# Side-chain chemistry at the interface of a minibinder and a YCII-related domain

The site considered here, on a YCII-related domain-containing protein, asks a binder to fit several kinds of surface at once. A helix presents methionine, valine and leucine beside polar residues, the neighbouring strands are rich in glycine, and the flanking loops carry prolines. A binder must cover the nonpolar patches while accommodating the polar groups that lose their water when it docks.

Target sequence: MTQYLLSVNQPDGPPPPSVDLGKVMRDVNVVIAEMKASGAWVFNGGLHPASTATVLRLQAGDVLITDGPYAEGKEHVGGLCIINAPDLDAALEWGRKLARAISLPIEVRPFQEEAED

Starting minibinder, 70 residues: RSFFEQLIERAEKKYASGSPAEREVLRKLREMRAEYRKDPEAPENNWILLVFSLINAFSDHIDEFLALFD

Predicted starting complex, target first:
């Protein structure tokens, strides 16, 4: 079993008019319930807007603090889910279900496994 | 009207004489509205946070909560 990060990427601002928030909530709830029933679920959460982020950088021996997100762009991670899955194919299937529910890009990244070799 | 004000109106209509679970949904909606008093439009402007937060907050009464979107 390996942990995977599923990140939801979104543009700033409100949902497009075509987005039915009630349907999104129902569909996301179904996916989360399936994750929990199968034992895959570890965590899920939404994030406050990227404008609320703070970056700390070491510069010339000092830690500087700057408001705003690290990556300057039009899309940022808006929510995430952490799951256990036996392999990437299983994690991608969860990602596919979540992508259908939200209609936004889902990035799937494996956590580093501890090496025993 | 703000997102939570719309939901509270639906819940007041639907659950005025509701079960304890249905009344708890209404109570939580009012509590969350109070959290957004200074910026009532913030929920819709961060809708992925809203989706995950509401699913988590209403997990004990998820069916009663989701029925408000019918």
């Amino acid at each position: 079993m390996t942990q995977y990060l599923l990140s939801v990427n979104q543009p700033d601002g409100p949902p497009p008019p075509s987005v039915d928030l009630g349907k999104v909530m129902r569909d996301v709830n179904v996916v989360i319930a399936e994750m929990k029933a199968s034992g895959a679920w570890v965590f899920n959460g939404g994030l406050h807007p990227a404008s609320t982020a703070t970056v700390l950088r070491l510069q010339a021996g000092d830690v500087l603090i700057t408001d705003g997100p690290y990556a300057e762009g039009k899309e940022h991670v808006g929510g995430l889910c952490i799951i256990n899955a036996p392999d990437l194919d299983a994690a991608l299937e969860w990602g596919r279900k979540l992508a259908r529910a939200i209609s936004l890009p889902i990035e799937v990244r494996p956590f580093q496994e501890e090496a025993e070799d | 009207r703000s997102f939570f004000e719309q939901l509270i109106e639906r819940a007041e209509k639907k659950y005025a004489s509701g079960s304890p679970a249905e009344r708890e949904v209404l109570r939580k909606l009012r509590e969350m509205r109070a959290e957004y008093r200074k910026d009532p439009e913030a929920p819709e402007n961060n809708w992925i946070l809203l989706v995950f937060s509401l699913i988590n907050a209403f997990s004990d009464h998820i069916d009663e909560f989701l029925a408000l979107f019918d």

All structures and outcomes below are computed, so every effect on binding is a prediction rather than a measurement. The binder meets the target mainly through its fourth and fifth helices. Each variant is made from, and compared with, the best design so far, called the reference.

## The binder's fourth and fifth helices

The first variant, F65Y/F69L, changes two phenylalanines in the binder's fifth helix. Both rest on the target's M25, and F69 also covers G22. This variant's predicted grip on the target is no tighter or looser than before, and the starting design remains the reference. Y65 only grazes the target's M25 and N29, while L69 packs against M25 and R26 and makes a backbone hydrogen bond to R26. The two changes could each be neutral, or they could cancel.

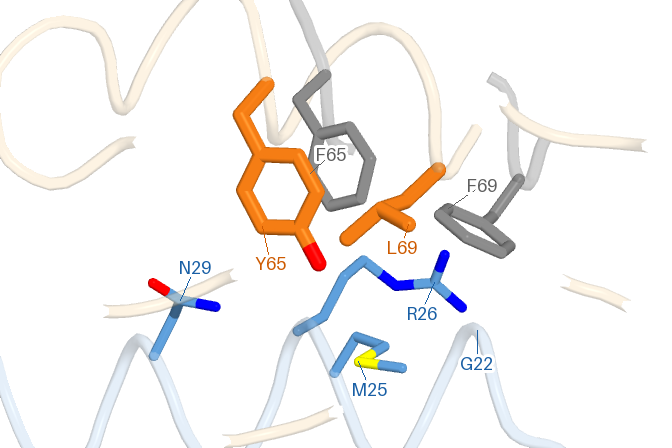
F65Y/F69L beside target G22, M25, R26 and N29, with old side chains gray, new ones orange and target residues blue. Throughout, dashed lines are the polar contacts of just the one model drawn; some don't hold up in repeat predictions, and the text doesn't count them.

F52A/F69Y pairs a change at position 69 with one in the fourth helix, where F52 lies across the target's V8, N44, G45, G46 and G79. With these changes, the binder is predicted to bind much less tightly. No reliable docked arrangement emerges. Glycines leave a strand's surface open for a large side chain, which alanine cannot supply, but the new hydroxyl at position 69 may also contribute.

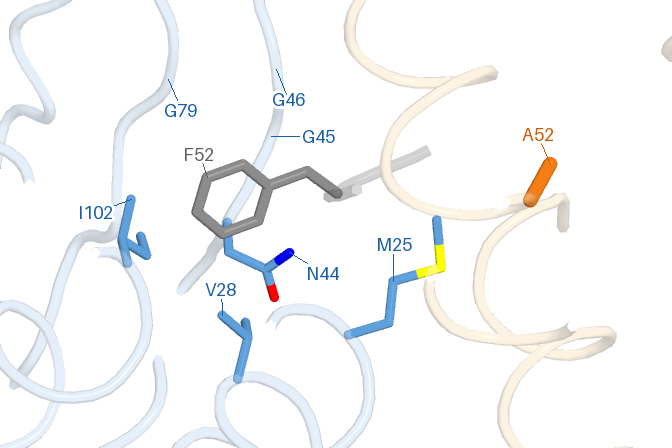
F52A, with the variant laid onto the earlier design's pose, near target G45, G46 and G79.

V51A/L54Q alters the side of the fourth helix that faces the target's helix. Binder V51 touches target V24, M25 and V28, and L54 touches M25. In this variant, the modelled association is weaker than in the reference. A51 scarcely reaches M25, and Q54 makes no lasting contact. Thinner nonpolar cover over the target's helix is a plausible cause, though the pair does not show which change matters.

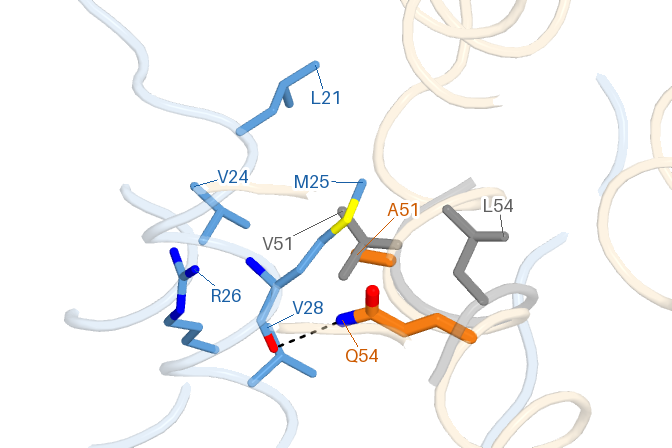
V51A/L54Q near target V24, M25 and V28.

F69R puts arginine in place of the ring that covers the target's G22 and M25. As a variant of the reference, it is predicted to be a far weaker binder. The complex has no dependable pose from which to read contacts. A charged group is probably a poor cover for this patch, and the target's nearby R26 may repel it.

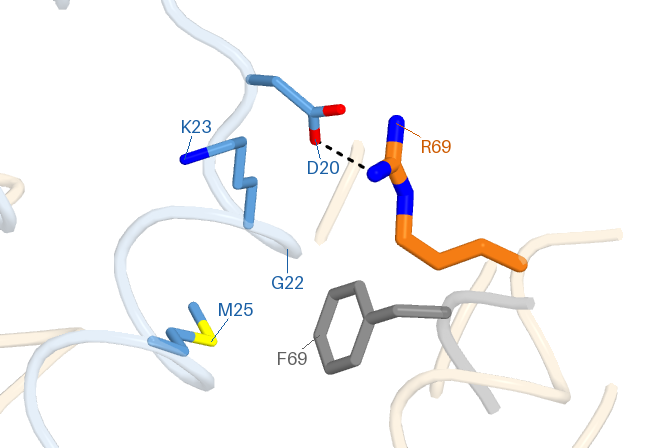
F69R near target D20, G22, K23 and M25.

F69L, now on its own, replaces the same ring over target G22 and M25 with leucine. Carrying it, the binder is expected to attach more firmly, and this variant becomes the reference. L69 packs against the target's M25 and R26. Elsewhere, binder F3 gains target G22 and L50 gains M25, while L66 loses its packing on M25 and N29. The smaller side chain may let the binder settle better around the target's helix. By comparison, F65Y seems to have offset this benefit in the first variant.

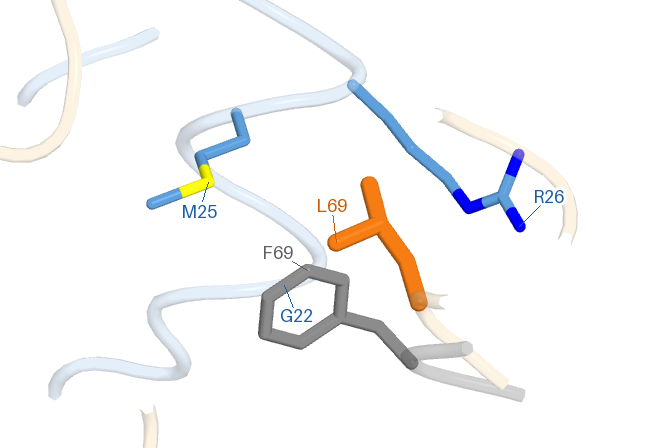
F69L near target G22, M25 and R26.

## The target's strands and adjoining loops

L49S changes a fourth-helix leucine that rests on the target's G46, L47 and H48, where a strand runs into a loop. The variant's computed grip is tighter than before, and the change joins F69L in the reference. S49 hydrogen-bonds to the backbone of target L47 and, through its own backbone, to Q10. Binder E44 also gains the target's P14 and P15, and W47 gains P11. A small polar residue appears to suit this edge, satisfying exposed backbone and perhaps letting the binder approach the proline-rich loop.

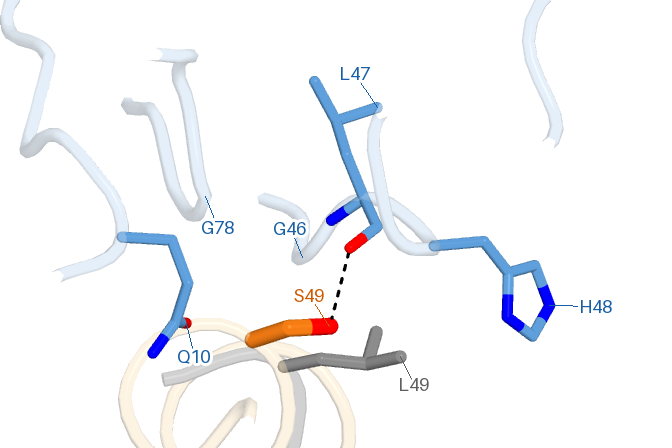
L49S near target Q10, G46, L47 and H48.

F52K introduces lysine where the binder's ring now contacts target V8, G45, G79, L80 and I102. With F52K, the binder appears in the prediction to bind far less tightly. No trustworthy pose is found. The likely difficulty is the cost of burying a charge among glycines and aliphatic side chains that offer it no counter-charge.

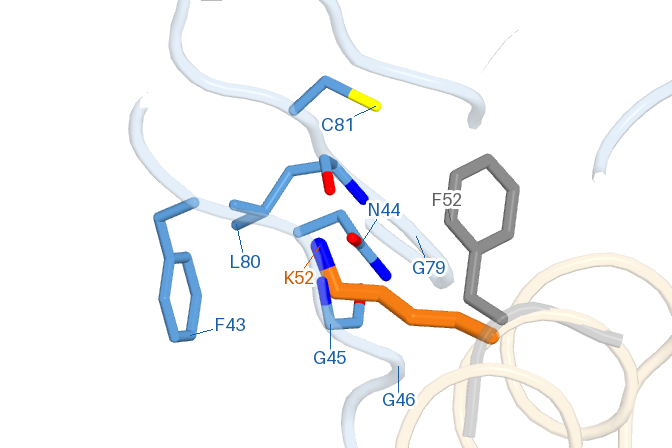
F52K, with the variant laid onto the earlier design's pose, near target G45, G46, G79 and L80.

I48T changes a binder isoleucine that packs against target V8, Q10, P11, G78 and L104 and makes a backbone hydrogen bond to Q10. In this variant, predicted binding is weaker than in the reference. T48 keeps the backbone bond, adds a side-chain bond to Q10 and reaches I102, but it leaves P11 and G78, and binder E44 loses the target's P14 and P15. The added hydrogen bond apparently does not repay the loss of nonpolar bulk.

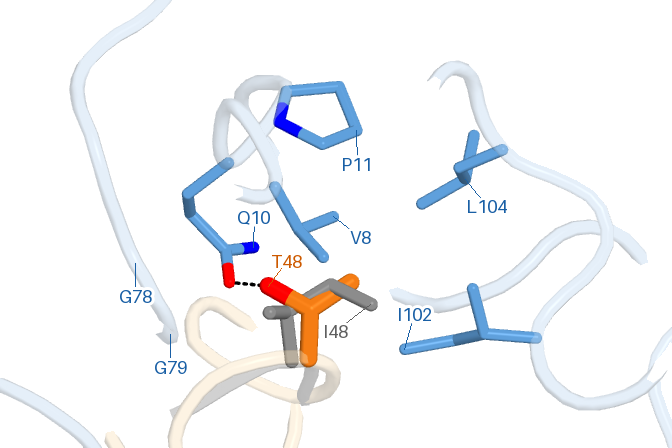
I48T near target V8, Q10, P11, G78 and L104.

E44Q/N45Y lies in the binder's third helix. E44 packs against the target's P14 and P15, while N45 only brushes Q10, P11, G13 and P14. The variant is predicted to be a much weaker binder than the reference. Y45 settles on G13 and P14, but Q44 barely meets the loop. Binder W47 and L50 lose target P11 and M25 respectively, and L66 loses its backbone bond to R26. The bulky tyrosine may displace the binder, although its effect cannot be separated from that of Q44.

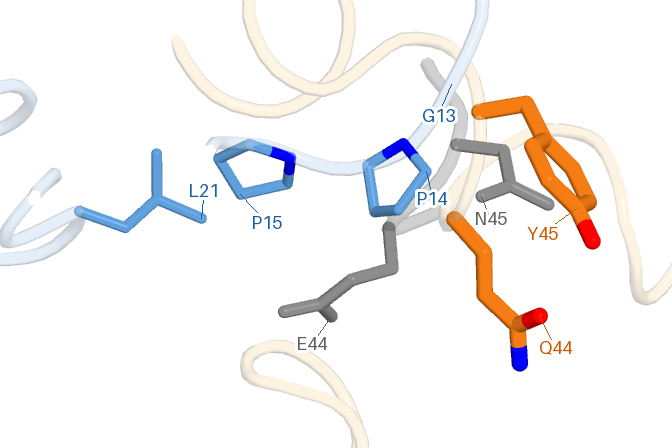
E44Q/N45Y near target G13, P14 and P15.

N45T changes only the binder asparagine that skims this target loop. Carrying it, the binder is expected to attach less firmly. T45 makes a backbone hydrogen bond to target Q10, and binder N46 makes one to the backbone of L47, yet E44 leaves the prolines and F52 loses L80. Threonine's branching close to the backbone may disturb the local helix, again exchanging packing for hydrogen bonds.

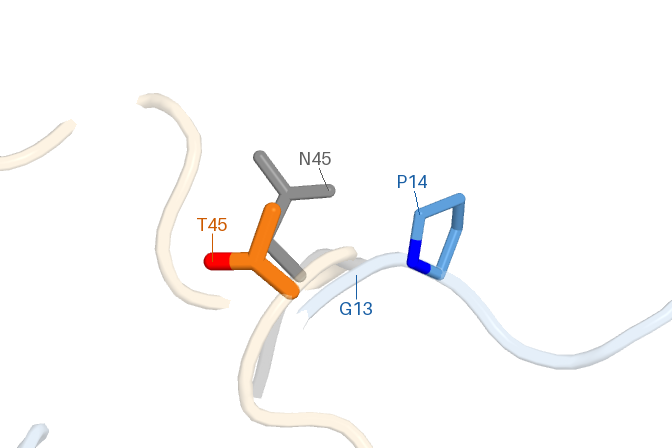
N45T near target G13 and P14.

## The central contacts and their margins

F52L/L69D changes both the binder's ring over target V8, G45, G79, L80 and I102 and its leucine against G22, M25 and R26. This variant's modelled grip is much looser than before. L52 covers only G45, G46 and G79, and D69 has no stable contact with the target. Nonpolar packing shrinks at both places, so the loss cannot be assigned to either from this variant alone.

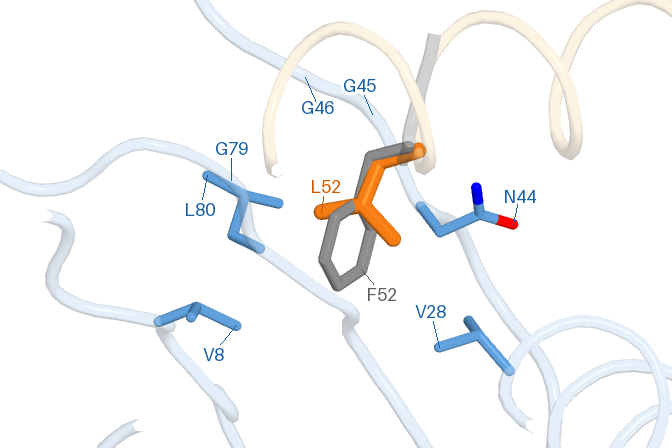
F52L near target V8, G45, G46, G79 and L80.

E44L/I55L changes the binder's glutamate on target P14 and P15 together with a fourth-helix isoleucine on M25, V28 and N29. With this pair, the binder is predicted to bind more tightly, and both changes enter the reference. L44 packs against P15, and L55 against V28 and N29. Binder L66 regains N29, while F3 withdraws from the target's helix. Leucine may suit a proline surface better than glutamate does, or fit the binder's helix better than isoleucine does, but the contacts do not explain the gain and neither change is tested alone.

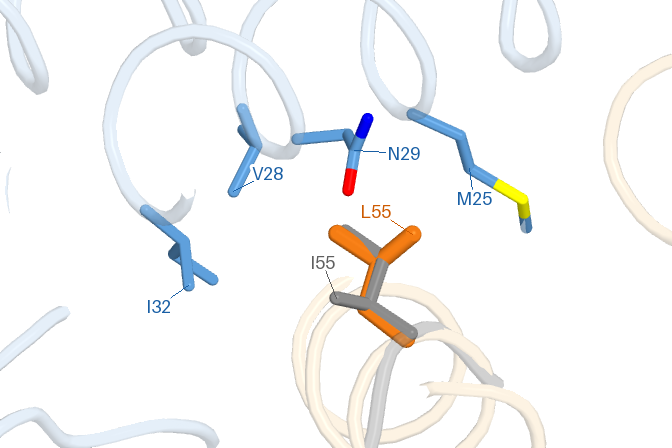
I55L near target M25, V28, N29 and I32.

L55M replaces the binder's new leucine on target V28 and N29. In this variant, computed binding is about as strong as in the reference, which is kept. M55 packs against M25 and N29, and binder F3 returns to M25. The position seems to accept different nonpolar side chains of similar size.

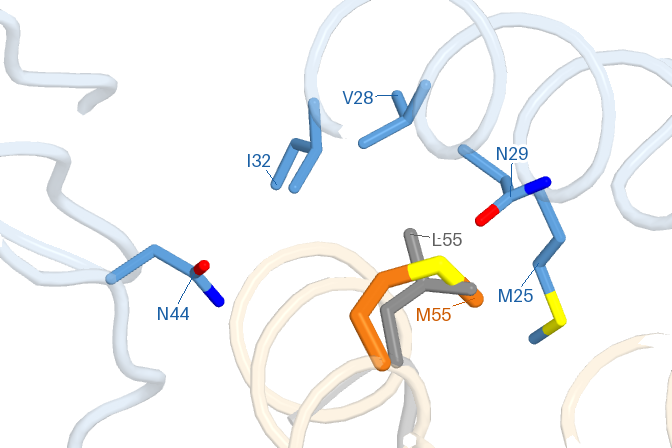
L55M near target M25, V28 and N29.

L54K places lysine where the binder's leucine touches the target's M25. The variant is predicted to be about as effective a binder as the reference, and is not carried forward. K54 makes no persistent contact, so the leucine's packing appears dispensable, probably because other binder residues still surround M25. This suggests, without proving, that V51A was the costly half of V51A/L54Q.

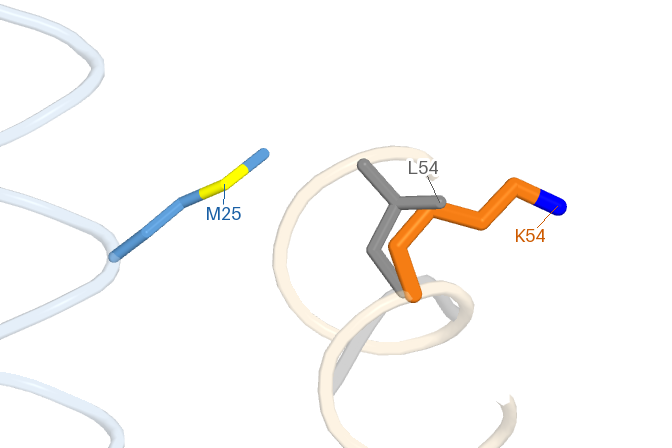
L54K near target M25.

N45E brings a negative charge to the binder position that brushes target Q10, P11, G13 and P14. Carrying it, the binder is expected to attach with about equal firmness, and the reference stands. E45 touches the same residues just as lightly. Unlike threonine, glutamate is unbranched near the backbone, and its charge can presumably stay in water.

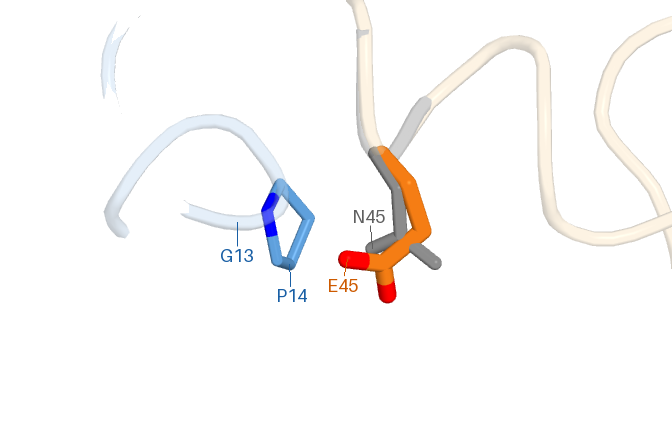
N45E near target G13 and P14.

D70G removes the side chain of the binder's last residue, which forms a salt bridge with the target's R26. The variant's predicted grip is essentially no tighter or looser than before, so aspartate stays. G70 hydrogen-bonds to R26 through its backbone. That bond may compensate, or a salt bridge at an exposed chain end may simply contribute little.

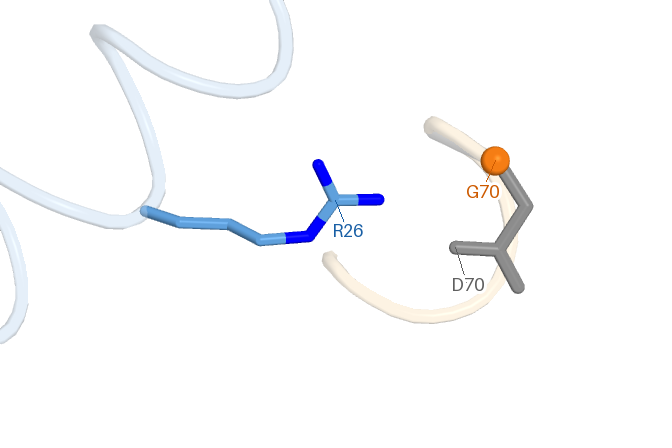
D70G near target R26.

F52M puts methionine in place of the binder's ring on target V8, G45, G79, L80 and I102. With F52M, the binder appears in the model to bind about as tightly, and the reference keeps phenylalanine. M52 lies along the target's N44, G45 and G46. An aromatic ring is therefore not required in the prediction, and the contrast with similarly long lysine points to nonpolar character as the important property.

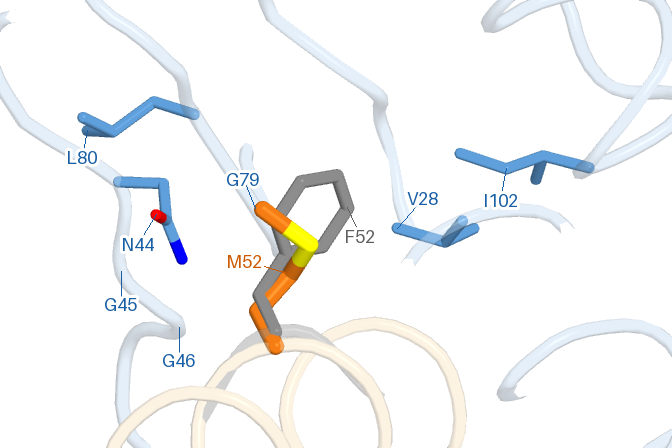
F52M near target N44, G45, G46 and G79.

N46F changes a binder loop residue that touches the target's P49. In this variant, the modelled association is about as strong as in the reference, which again remains. F46 keeps P49 and adds Q10, while binder S49 loses its packing on target G46. Extra nonpolar bulk at this margin seems to bring no net benefit.

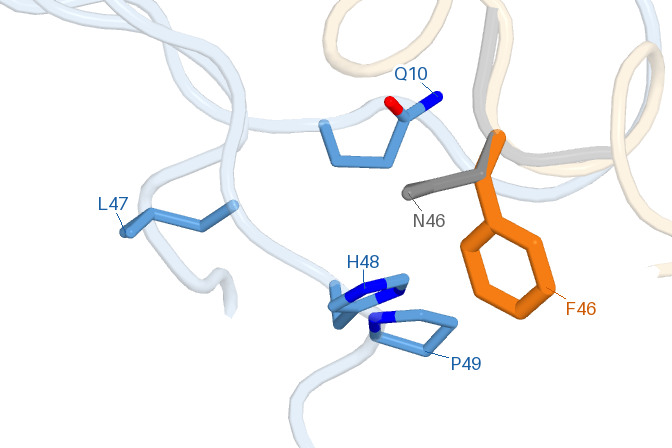
N46F near target Q10, L47, H48 and P49.

L69D, on its own, replaces the binder's leucine over target G22 and M25 with aspartate. As a variant of the reference, it is predicted to be a far weaker binder, and leucine is retained. D69 finds no steady contact, despite the positive R26 nearby on the target. Binder F3 moves onto the target's helix, while W47, L50 and V51 lose P11, M25 and V28 respectively. Together with F69R, this suggests that the patch rejects charge of either sign. The change could also account for the result of F52L/L69D, leaving leucine at position 52 unresolved.

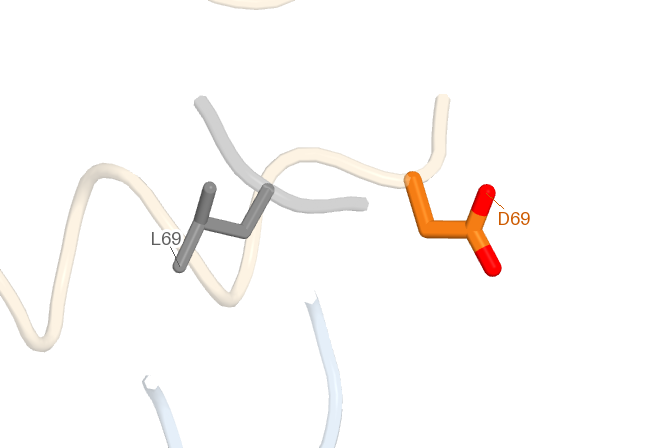
L69D, with the old binder laid onto the new pose and no target residue near enough to be drawn.

## What the target asks of a binder

The best design overall carries E44L/L49S/I55L/F69L. Its interface is modelled with confidence, and it is predicted to bind much more strongly than the starting design.

Final sequence: RSFFEQLIERAEKKYASGSPAEREVLRKLREMRAEYRKDPEAPLNNWISLVFSLLNAFSDHIDEFLALLD

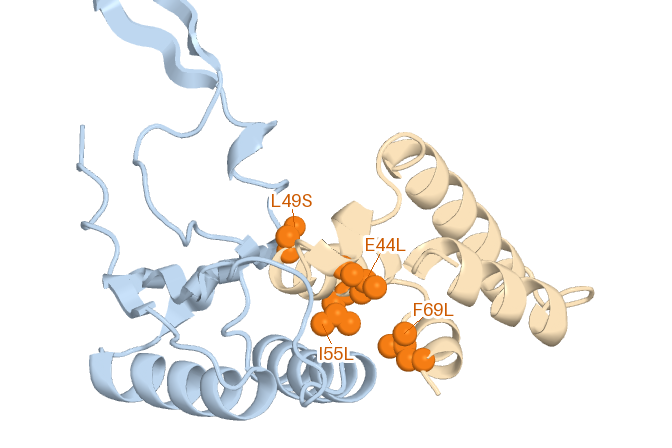
The final complex, with the target pale blue, the binder pale orange and the side chains that differ from the start as orange spheres.

The predictions favor a nonpolar core in the binder's fourth and fifth helices. Position 52 needs a large uncharged side chain, phenylalanine or methionine, over the target's glycine-rich strands. Position 48 does better with isoleucine than threonine against target V8 and L104, and position 69 does best with leucine against G22 and M25. Binder V51 and a leucine or methionine at 55 extend the cover along the target's helix. W47 spans the proline-rich loop and target L21 and L104, though its importance is untested.

At the edge of this core, the predictions favor serine at binder position 49, where it can hydrogen-bond to the backbone of target L47. Leucine at 44 is supported only in combination with I55L. Binder positions 46, 54 and 70 each tolerate a very different residue, and position 45 accepts glutamate but fares worse with threonine. The changes to avoid, on this computed evidence, are a charge at binder position 52 or 69, thinner nonpolar cover on the target's helix, and hydrogen bonds gained at the expense of packing.